# Antibody substitutions at the surface of a STAS domain

The surface covered by this antibody Fv belongs to a STAS domain-containing protein from Sphingomonadales. It spans several helices and their neighboring loops, mixing charged and polar side chains with leucines.

Target sequence: MPTITLPPRCDRAAAEALLPEMVAGLGSGALHINARDCTQIGQAMLQLLVSARRTGDGAVIDPSDHLLETARQLGLEAELFDGVAA

Starting Fv: VH: EVQLVQSGAEVKKPGASVKVSCKASGYTFTKHWMHWVRQAPGQGLEWIGGINPRSGETKYRQKFQGRVTMTADTSTSTVYMELSSLRSEDTAVYYCARENVLLSDDEFFFAIDVWGQGTLVTVSS VL: DVQVTQSPSSLSASVGDRVTITCRSSQSLDDGSVFNSLSWYLHKPGKAPQLLIYEASNRASGVPDRFSGSGSGTDFTLTISSLQPEDFATYYCMQNRFYPFTFGQGTKVEIK

Backbone model:
């Protein structure tokens, strides 16, 4: 199962550049998304991550502190990460 | 209508402690760091520290380490800052302030956006 | 600690003037992965500070468009394009990239 690694800046351009790679990984089990380097995230990338969680075999996202804090303040923890109460 | 309402003014003697409260409303208290900033008379703004109300994790400016304790009570949506071993130079207006995530040009950024009204603490003999 | 230095410390201006305040950080606030974590605040005696600009150039909600921010790395500028009576105040920049968060010493904008 290939790991998809997010860049430090996860803006709209990054989301658009990574979408084909994420689509190509669908159907081969859950996507593994390495977001440990993410220090900046935008709305497009968050939507893509939520979509990856809901589509196909789902996804496992390894977050950075920045992504965790952003998700926490936006109320998206349960959508993006396993073992979090809604 | 996000609001941070702080406890009233305090007068203390050197060597005493003070505990200032900050009650939050209008947002989900546990989702946002709370910071404390003070301003001594004739001086600029000085960051003291902050607390994550959900985990209890704190960050303190080194000069206050050992004298400051920040706590949070999620049942009342209230953060507290206690400063001990008070000196005259601790006379200041103390503010609590919320960290928030803001959206601009499709990206999210953190900023301190809402402040309490301030609490004057006077330390005098 | 990251030092943040404002210039000037004070200025006198008239209503309608263009006002420029600068802020210099002792370390870059932009390293390619975290971008320009510098904010500007307005502070009047007896009132809480008010967020004007975050992330160097983004106006906070409800802030008039006469306020603008620019700059990157170590050098940042707040501009008030046409000073209004309510703008006479002390202005602070603050960096929130590195703990401890640090403020500039302030710039007092006074009526001429």
């Amino acid at each position: 199962m290939p790991t998809i690694t997010l860049p430090p800046r996860c803006d709209r351009a990054a989301a658009e550049a990574l979408l084909p790679e994420m689509v190509a990984g669908l159907g081969s089990g859950a996507l593994h998304i390495n977001a440990r380097d993410c220090t900046q995230i935008g709305q497009a990338m968050l939507q893509l991550l939520v979509s990856a969680r809901r589509t196909g075999d789902g996804a496992v996202i390894d977050p950075s502190d920045h992504l965790l804090e952003t998700a926490r303040q936006l109320g998206l923890e349960a959508e993006l990460f396993d073992g979090v109460a809604a | 209508e996000v609001q941070l309402v702080q406890s009233g003014a305090e007068v203390k003697k050197p060597g005493a402690s003070v505990k200032v409260s900050c009650k939050a409303s209008g947002y989900t208290f546990t989702k946002h760091w709370m910071h404390w900033v003070r301003q001594a008379p004739g001086q600029g703004l000085e960051w003291i520290g902050g607390i994550n109300p959900r985990s209890g994790e704190t960050k303190y400016r080194q000069k206050f380490q050992g004298r400051v304790t920040m706590t949070a009570d999620t049942s009342t949506s209230t953060v507290y800052m206690e400063l001990s071993s008070l000196r005259s130079e601790d006379t200041a207006v103390y503010y609590c302030a919320r960290e928030n995530v803001l959206l601009s040009d499709d990206e999210f950024f953190f900023a301190i956006d809402v402040w309490g009204q301030g609490t004057l603490v006077t330390v005098s003999s | 600690d990251v030092q943040v230095t404002q210039s000037p410390s004070s200025l006198s201006a008239s209503v309608g003037d263009r006002v420029t305040i600068t802020c210099r950080s002792s370390q870059s606030l932009d390293d390619g992965s975290v971008f320009n974590s510098l904010s500007w605040y307005l502070h009047k005696p007896g009132k809480a500070p008010q967020l004007l600009i975050y992330e160097a150039s983004n106006r906070a909600s409800g802030v008039p468009d006469r306020f603008s921010g620019s700059g990157s790395g170590t050098d940042f500028t707040l501009t008030i394009s046409s000073l209004q009576p309510e703008d006479f105040a002390t202005y602070y920049c603050m960096q929130n990239r590195f703990y401890p968060f640090t403020f500039g010493q302030g710039t007092k904008v006074e009526i001429k």

Nothing was measured in a laboratory: structures are computed, and each effect is judged by how a predictive model rates the interface.

Numbering is sequential along each chain rather than by an antibody scheme. Binder residues are marked VH or VL. Each variant is compared with the parent sequence, meaning the best design so far, and substitutions are carried forward only where stated.

## VL F35Y

VL F35, in CDR-L1, rests against target R9 and Q40. With tyrosine here, predicted affinity is about the same. The ring keeps both contacts and gains a hydrogen bond to target R9, which apparently adds little.

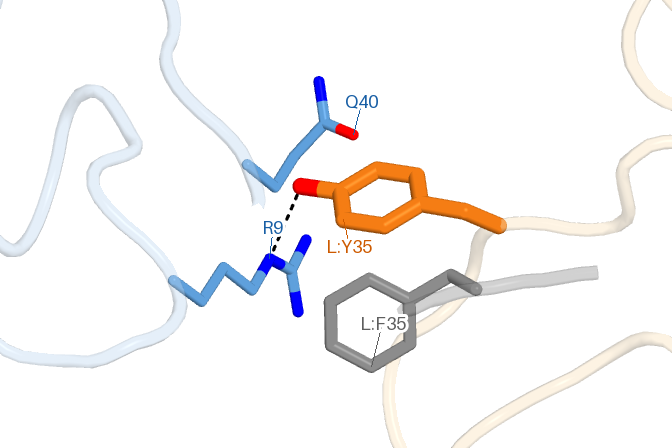
VL F35Y beside target R9 and Q40, with the old side chain gray, the new one orange and target residues blue. The close-ups each come from a single predicted structure, whose polar contacts are dashed; the text follows the consensus of the predictions, so the two can differ.

## VL V34G

The neighboring VL V34 touches target T39. Substituting glycine lowers predicted affinity. Glycine makes no lasting contact with the target, so lost packing, and perhaps a looser loop, may be responsible.

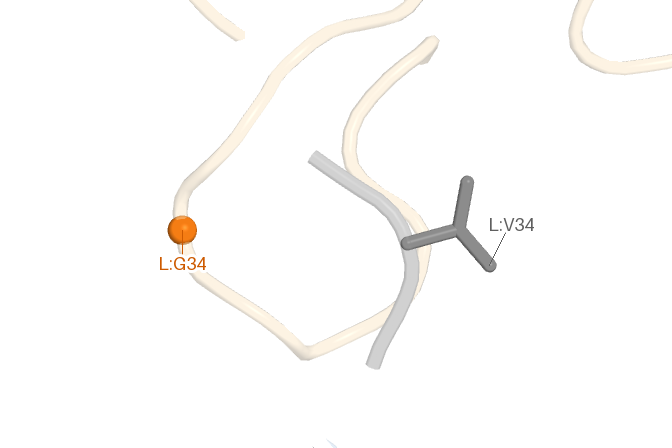
VL V34G, with the old binder superimposed on the new pose.

## VH D106I

In CDR-H3, VH D106 forms a salt bridge with target R12, lies against R12 and Q43, and hydrogen-bonds to the backbone of Q43 and A44. Predicted affinity is far lower with isoleucine. The variant cannot be placed reliably on the target, but a branched, nonpolar side chain plausibly suits this polar site poorly.

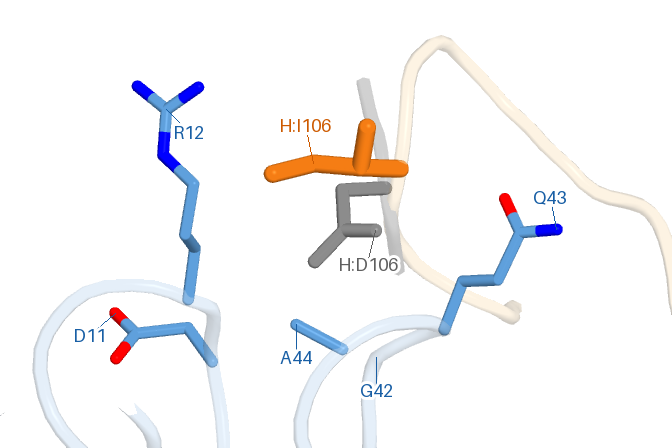
VH D106I with target D11, R12, G42, Q43 and A44.

## VH N52D

VH N52, in CDR-H2, only grazes target R72. Aspartate gives higher predicted affinity, and this variant becomes the parent sequence. The new carboxylate forms a salt bridge with target R72. Because the two side chains are nearly the same shape, charge is the likely cause.

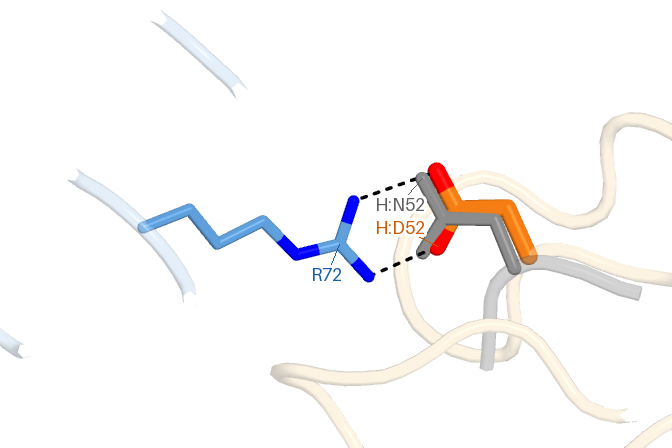
VH N52D beside target R72.

## VH E107A

VH E107, in CDR-H3, makes a salt bridge with target R9 and contacts D11 and G42. Trimming it to alanine lowers predicted affinity.

Alanine touches only target Q40. Elsewhere, VH D106 loses its salt bridge, while VH E99 gains a hydrogen bond to target Q73 and VH F108 a contact with target I41. Alanine may be too short to cover the surface around target D11.

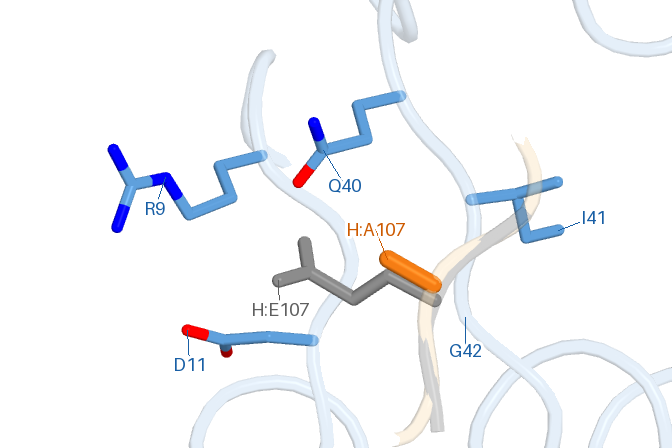
VH E107A with target R9, D11, Q40, I41 and G42.

## VH K31W

VH K31, in CDR-H1, lies against target R72 and shares a backbone hydrogen bond with it. With tryptophan, predicted affinity is much lower. No dependable pose emerges, so contacts cannot explain the result, although the rigid ring may be hard to accommodate.

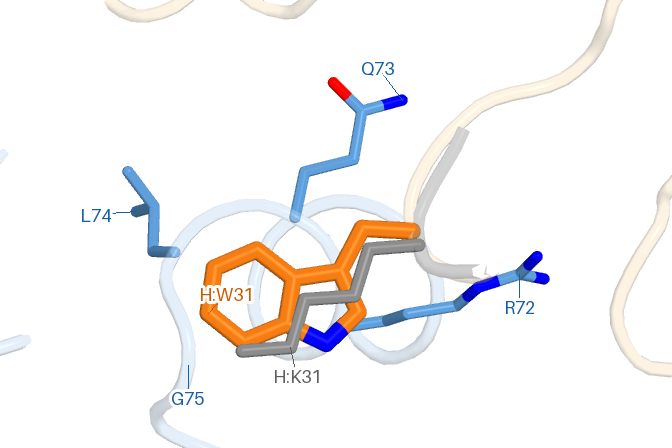
VH K31W superimposed on the parent pose, with target R72, Q73, L74 and G75.

## VH R54Y

In CDR-H2, VH R54 forms a salt bridge with target E77 and leans on target R72 despite their like charges. Tyrosine leaves predicted affinity far lower.

The ring still meets target R72, but the salt bridge disappears, as do the backbone hydrogen bonds linking VH T30 and VH K31 to that arginine. Pairing with target E77 probably helps position this whole edge of the interface, outweighing any repulsion.

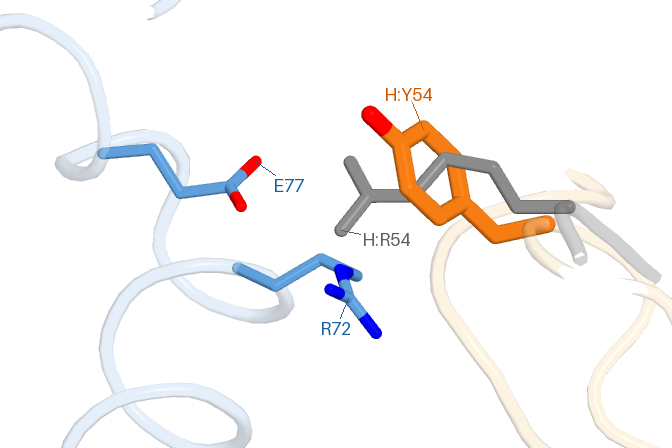
VH R54Y with target R72 and E77.

## VH V101Y

VH V101, in CDR-H3, nestles against target Q73 and L74, with a backbone hydrogen bond to Q73. Predicted affinity drops sharply on changing it to tyrosine. The binder's placement becomes uncertain, possibly because a large ring has no room so close to the helix.

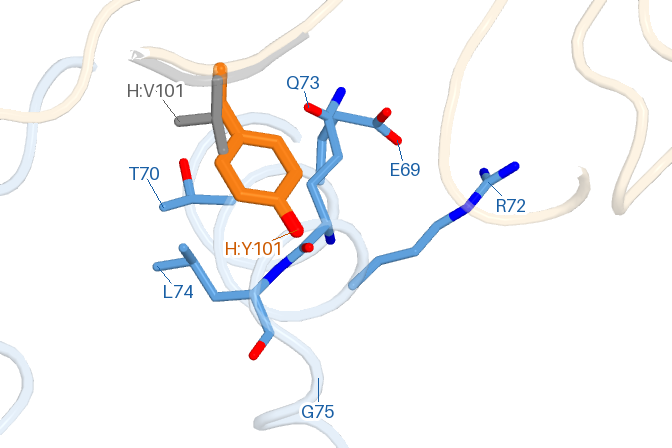
VH V101Y superimposed on the parent pose, with target E69, T70 and R72 through G75.

## VH D106R

In the parent sequence, VH D106 still pairs with target R12, touches Q43 and bonds to the backbone of Q43 and A44. Reversing its charge with arginine makes predicted affinity far lower. The backbone bond to target Q43 survives, but the pose shifts. A positive charge now sits near target R12, making repulsion a likely contributor.

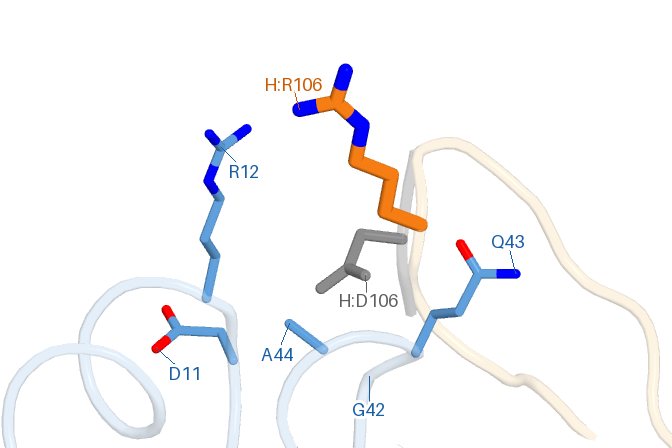
VH D106R with target D11, R12, G42, Q43 and A44.

## VH D106S

Serine puts a small, neutral, polar group where VH D106 engages target R12, Q43 and A44. Predicted affinity is lower, though less severely than with isoleucine or arginine. Only the backbone bond to target Q43 remains. Serine probably fits the space without replacing the carboxylate's interactions.

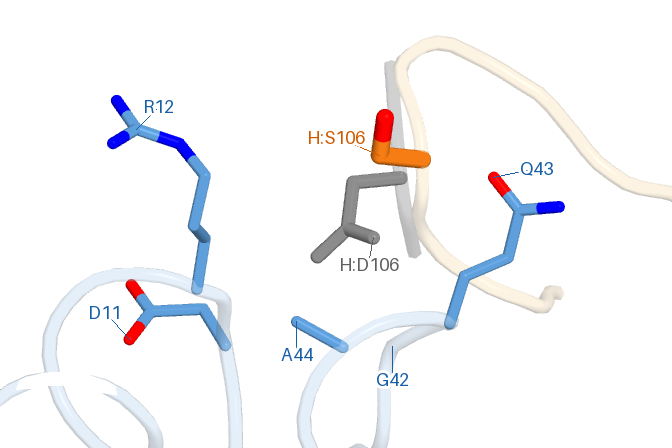
VH D106S with target D11, R12, G42, Q43 and A44.

## VH T30D

VH T30, in CDR-H1, meets target R72 through a backbone hydrogen bond. Aspartate leaves predicted affinity essentially unchanged. The same bond persists and no salt bridge forms, suggesting that this side chain contributes little.

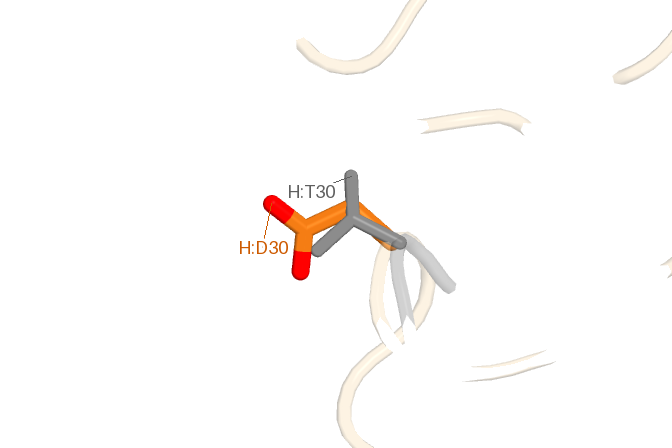
Close-up of VH T30D.

## VH D106Y

Tyrosine replaces VH D106, the partner of target R12, Q43 and A44. The result is much lower predicted affinity. Again only the backbone bond to target Q43 is left. Comparison with serine suggests that bulk adds a penalty beyond the loss of the carboxylate.

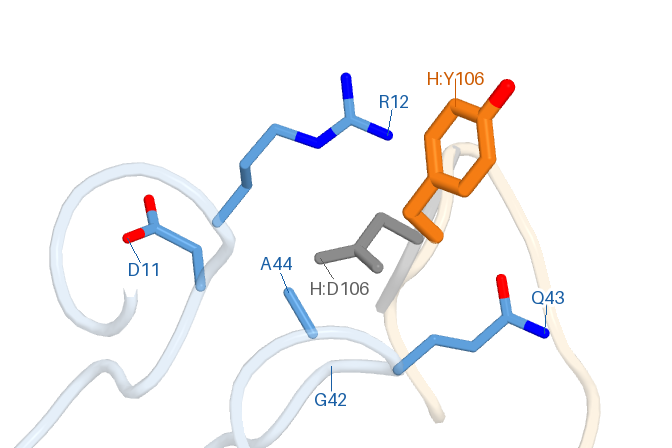
VH D106Y with target D11, R12, G42, Q43 and A44.

## VH E107L

Leucine replaces VH E107, which pairs with target R9 and touches D11 and G42. Predicted affinity is higher, and the substitution joins VH N52D in the parent sequence.

Leucine gives up the salt bridge and lies against target D11 and Q40. VH E99 gains a hydrogen bond to target Q73, while VH D106 loses its packing against target Q43. Unlike alanine, leucine reaches target D11, and unlike glutamate, it brings no negative charge there. That combination may explain why it ranks above both.

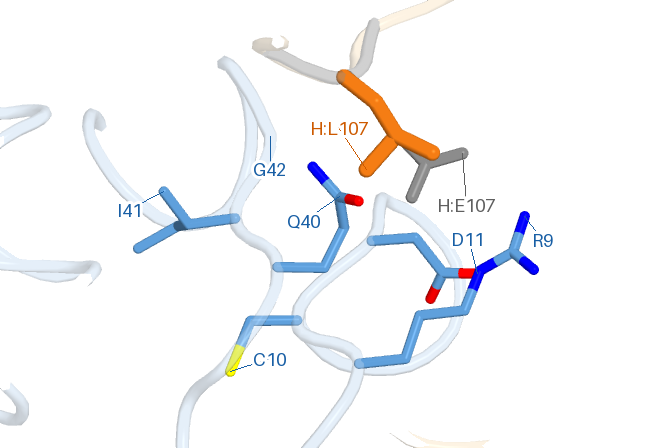
VH E107L with target R9 through D11 and Q40 through G42.

## VL F35T

The ring of VL F35 contacts target R9 and Q40. Exchanging it for threonine raises predicted affinity, so this substitution is also carried forward.

Threonine touches only target Q40, which loses its backbone hydrogen bond with VH F108 and its contact with VH F109. These losses do not explain the gain. Since tyrosine made little difference in an earlier parent, smaller size may be what matters.

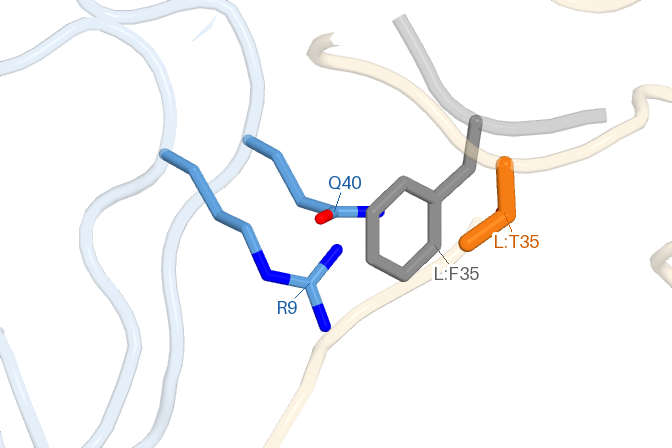
VL F35T beside target R9 and Q40.

## VH D52N

VH D52, salt-bridged to target R72, reverts to asparagine. Predicted affinity is lower, so aspartate stays. A hydrogen bond replaces the salt bridge, and new hydrogen bonds from VL S33 to target T39 and from VL T35 to target Q40 apparently do not compensate. The reversal supports the inference that charge matters here.

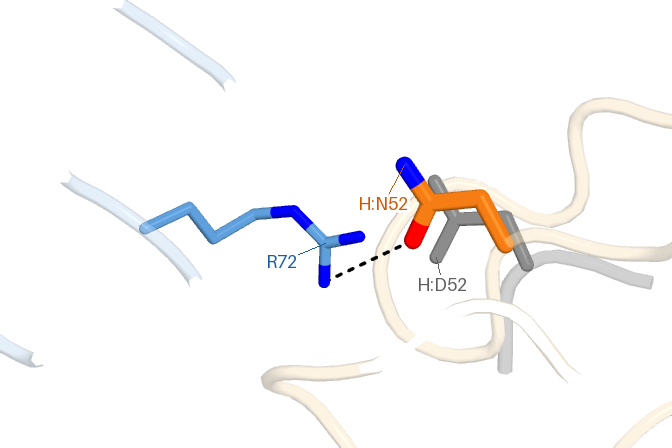
VH D52N beside target R72.

## The resulting design and what the target favors

The best design carries VH N52D + VH E107L + VL F35T. Its predicted affinity is far higher than that of the starting Fv, and its interface is modelled with confidence.

Final Fv: VH: EVQLVQSGAEVKKPGASVKVSCKASGYTFTKHWMHWVRQAPGQGLEWIGGIDPRSGETKYRQKFQGRVTMTADTSTSTVYMELSSLRSEDTAVYYCARENVLLSDDLFFFAIDVWGQGTLVTVSS VL: DVQVTQSPSSLSASVGDRVTITCRSSQSLDDGSVTNSLSWYLHKPGKAPQLLIYEASNRASGVPDRFSGSGSGTDFTLTISSLQPEDFATYYCMQNRFYPFTFGQGTKVEIK

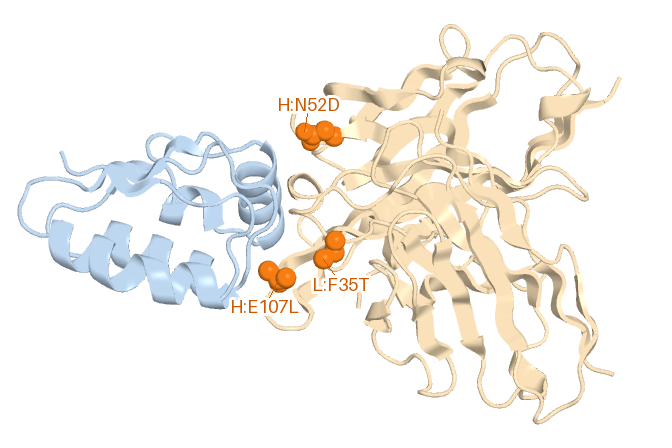
The final complex, with the target pale blue, the binder pale orange and side chains that differ from the start as orange spheres.

CDR-H3 carries most of the modelled interface. At VH 106, the predictions favor aspartate over every alternative tried. In the final model it hydrogen-bonds to the backbone of target R12, Q43 and A44 without the earlier salt bridge, so its fit may matter as much as charge pairing. Compact valine is favored at VH 101, and leucine, uncharged but long enough to reach target D11, at VH 107. VH F108 and VH F110 lay aromatic rings against the target helices, though neither was varied.

In CDR-H2, the predictions favor complementary charges: aspartate at VH 52 for target R72, and arginine at VH 54 for target E77. In CDR-L1, they favor threonine over phenylalanine at VL 35.

They disfavor bulky aromatics at VH 31, 54, 101 and 106, any tested loss of the VH 106 carboxylate, and trimming VH 107 to alanine or VL 34 to glycine.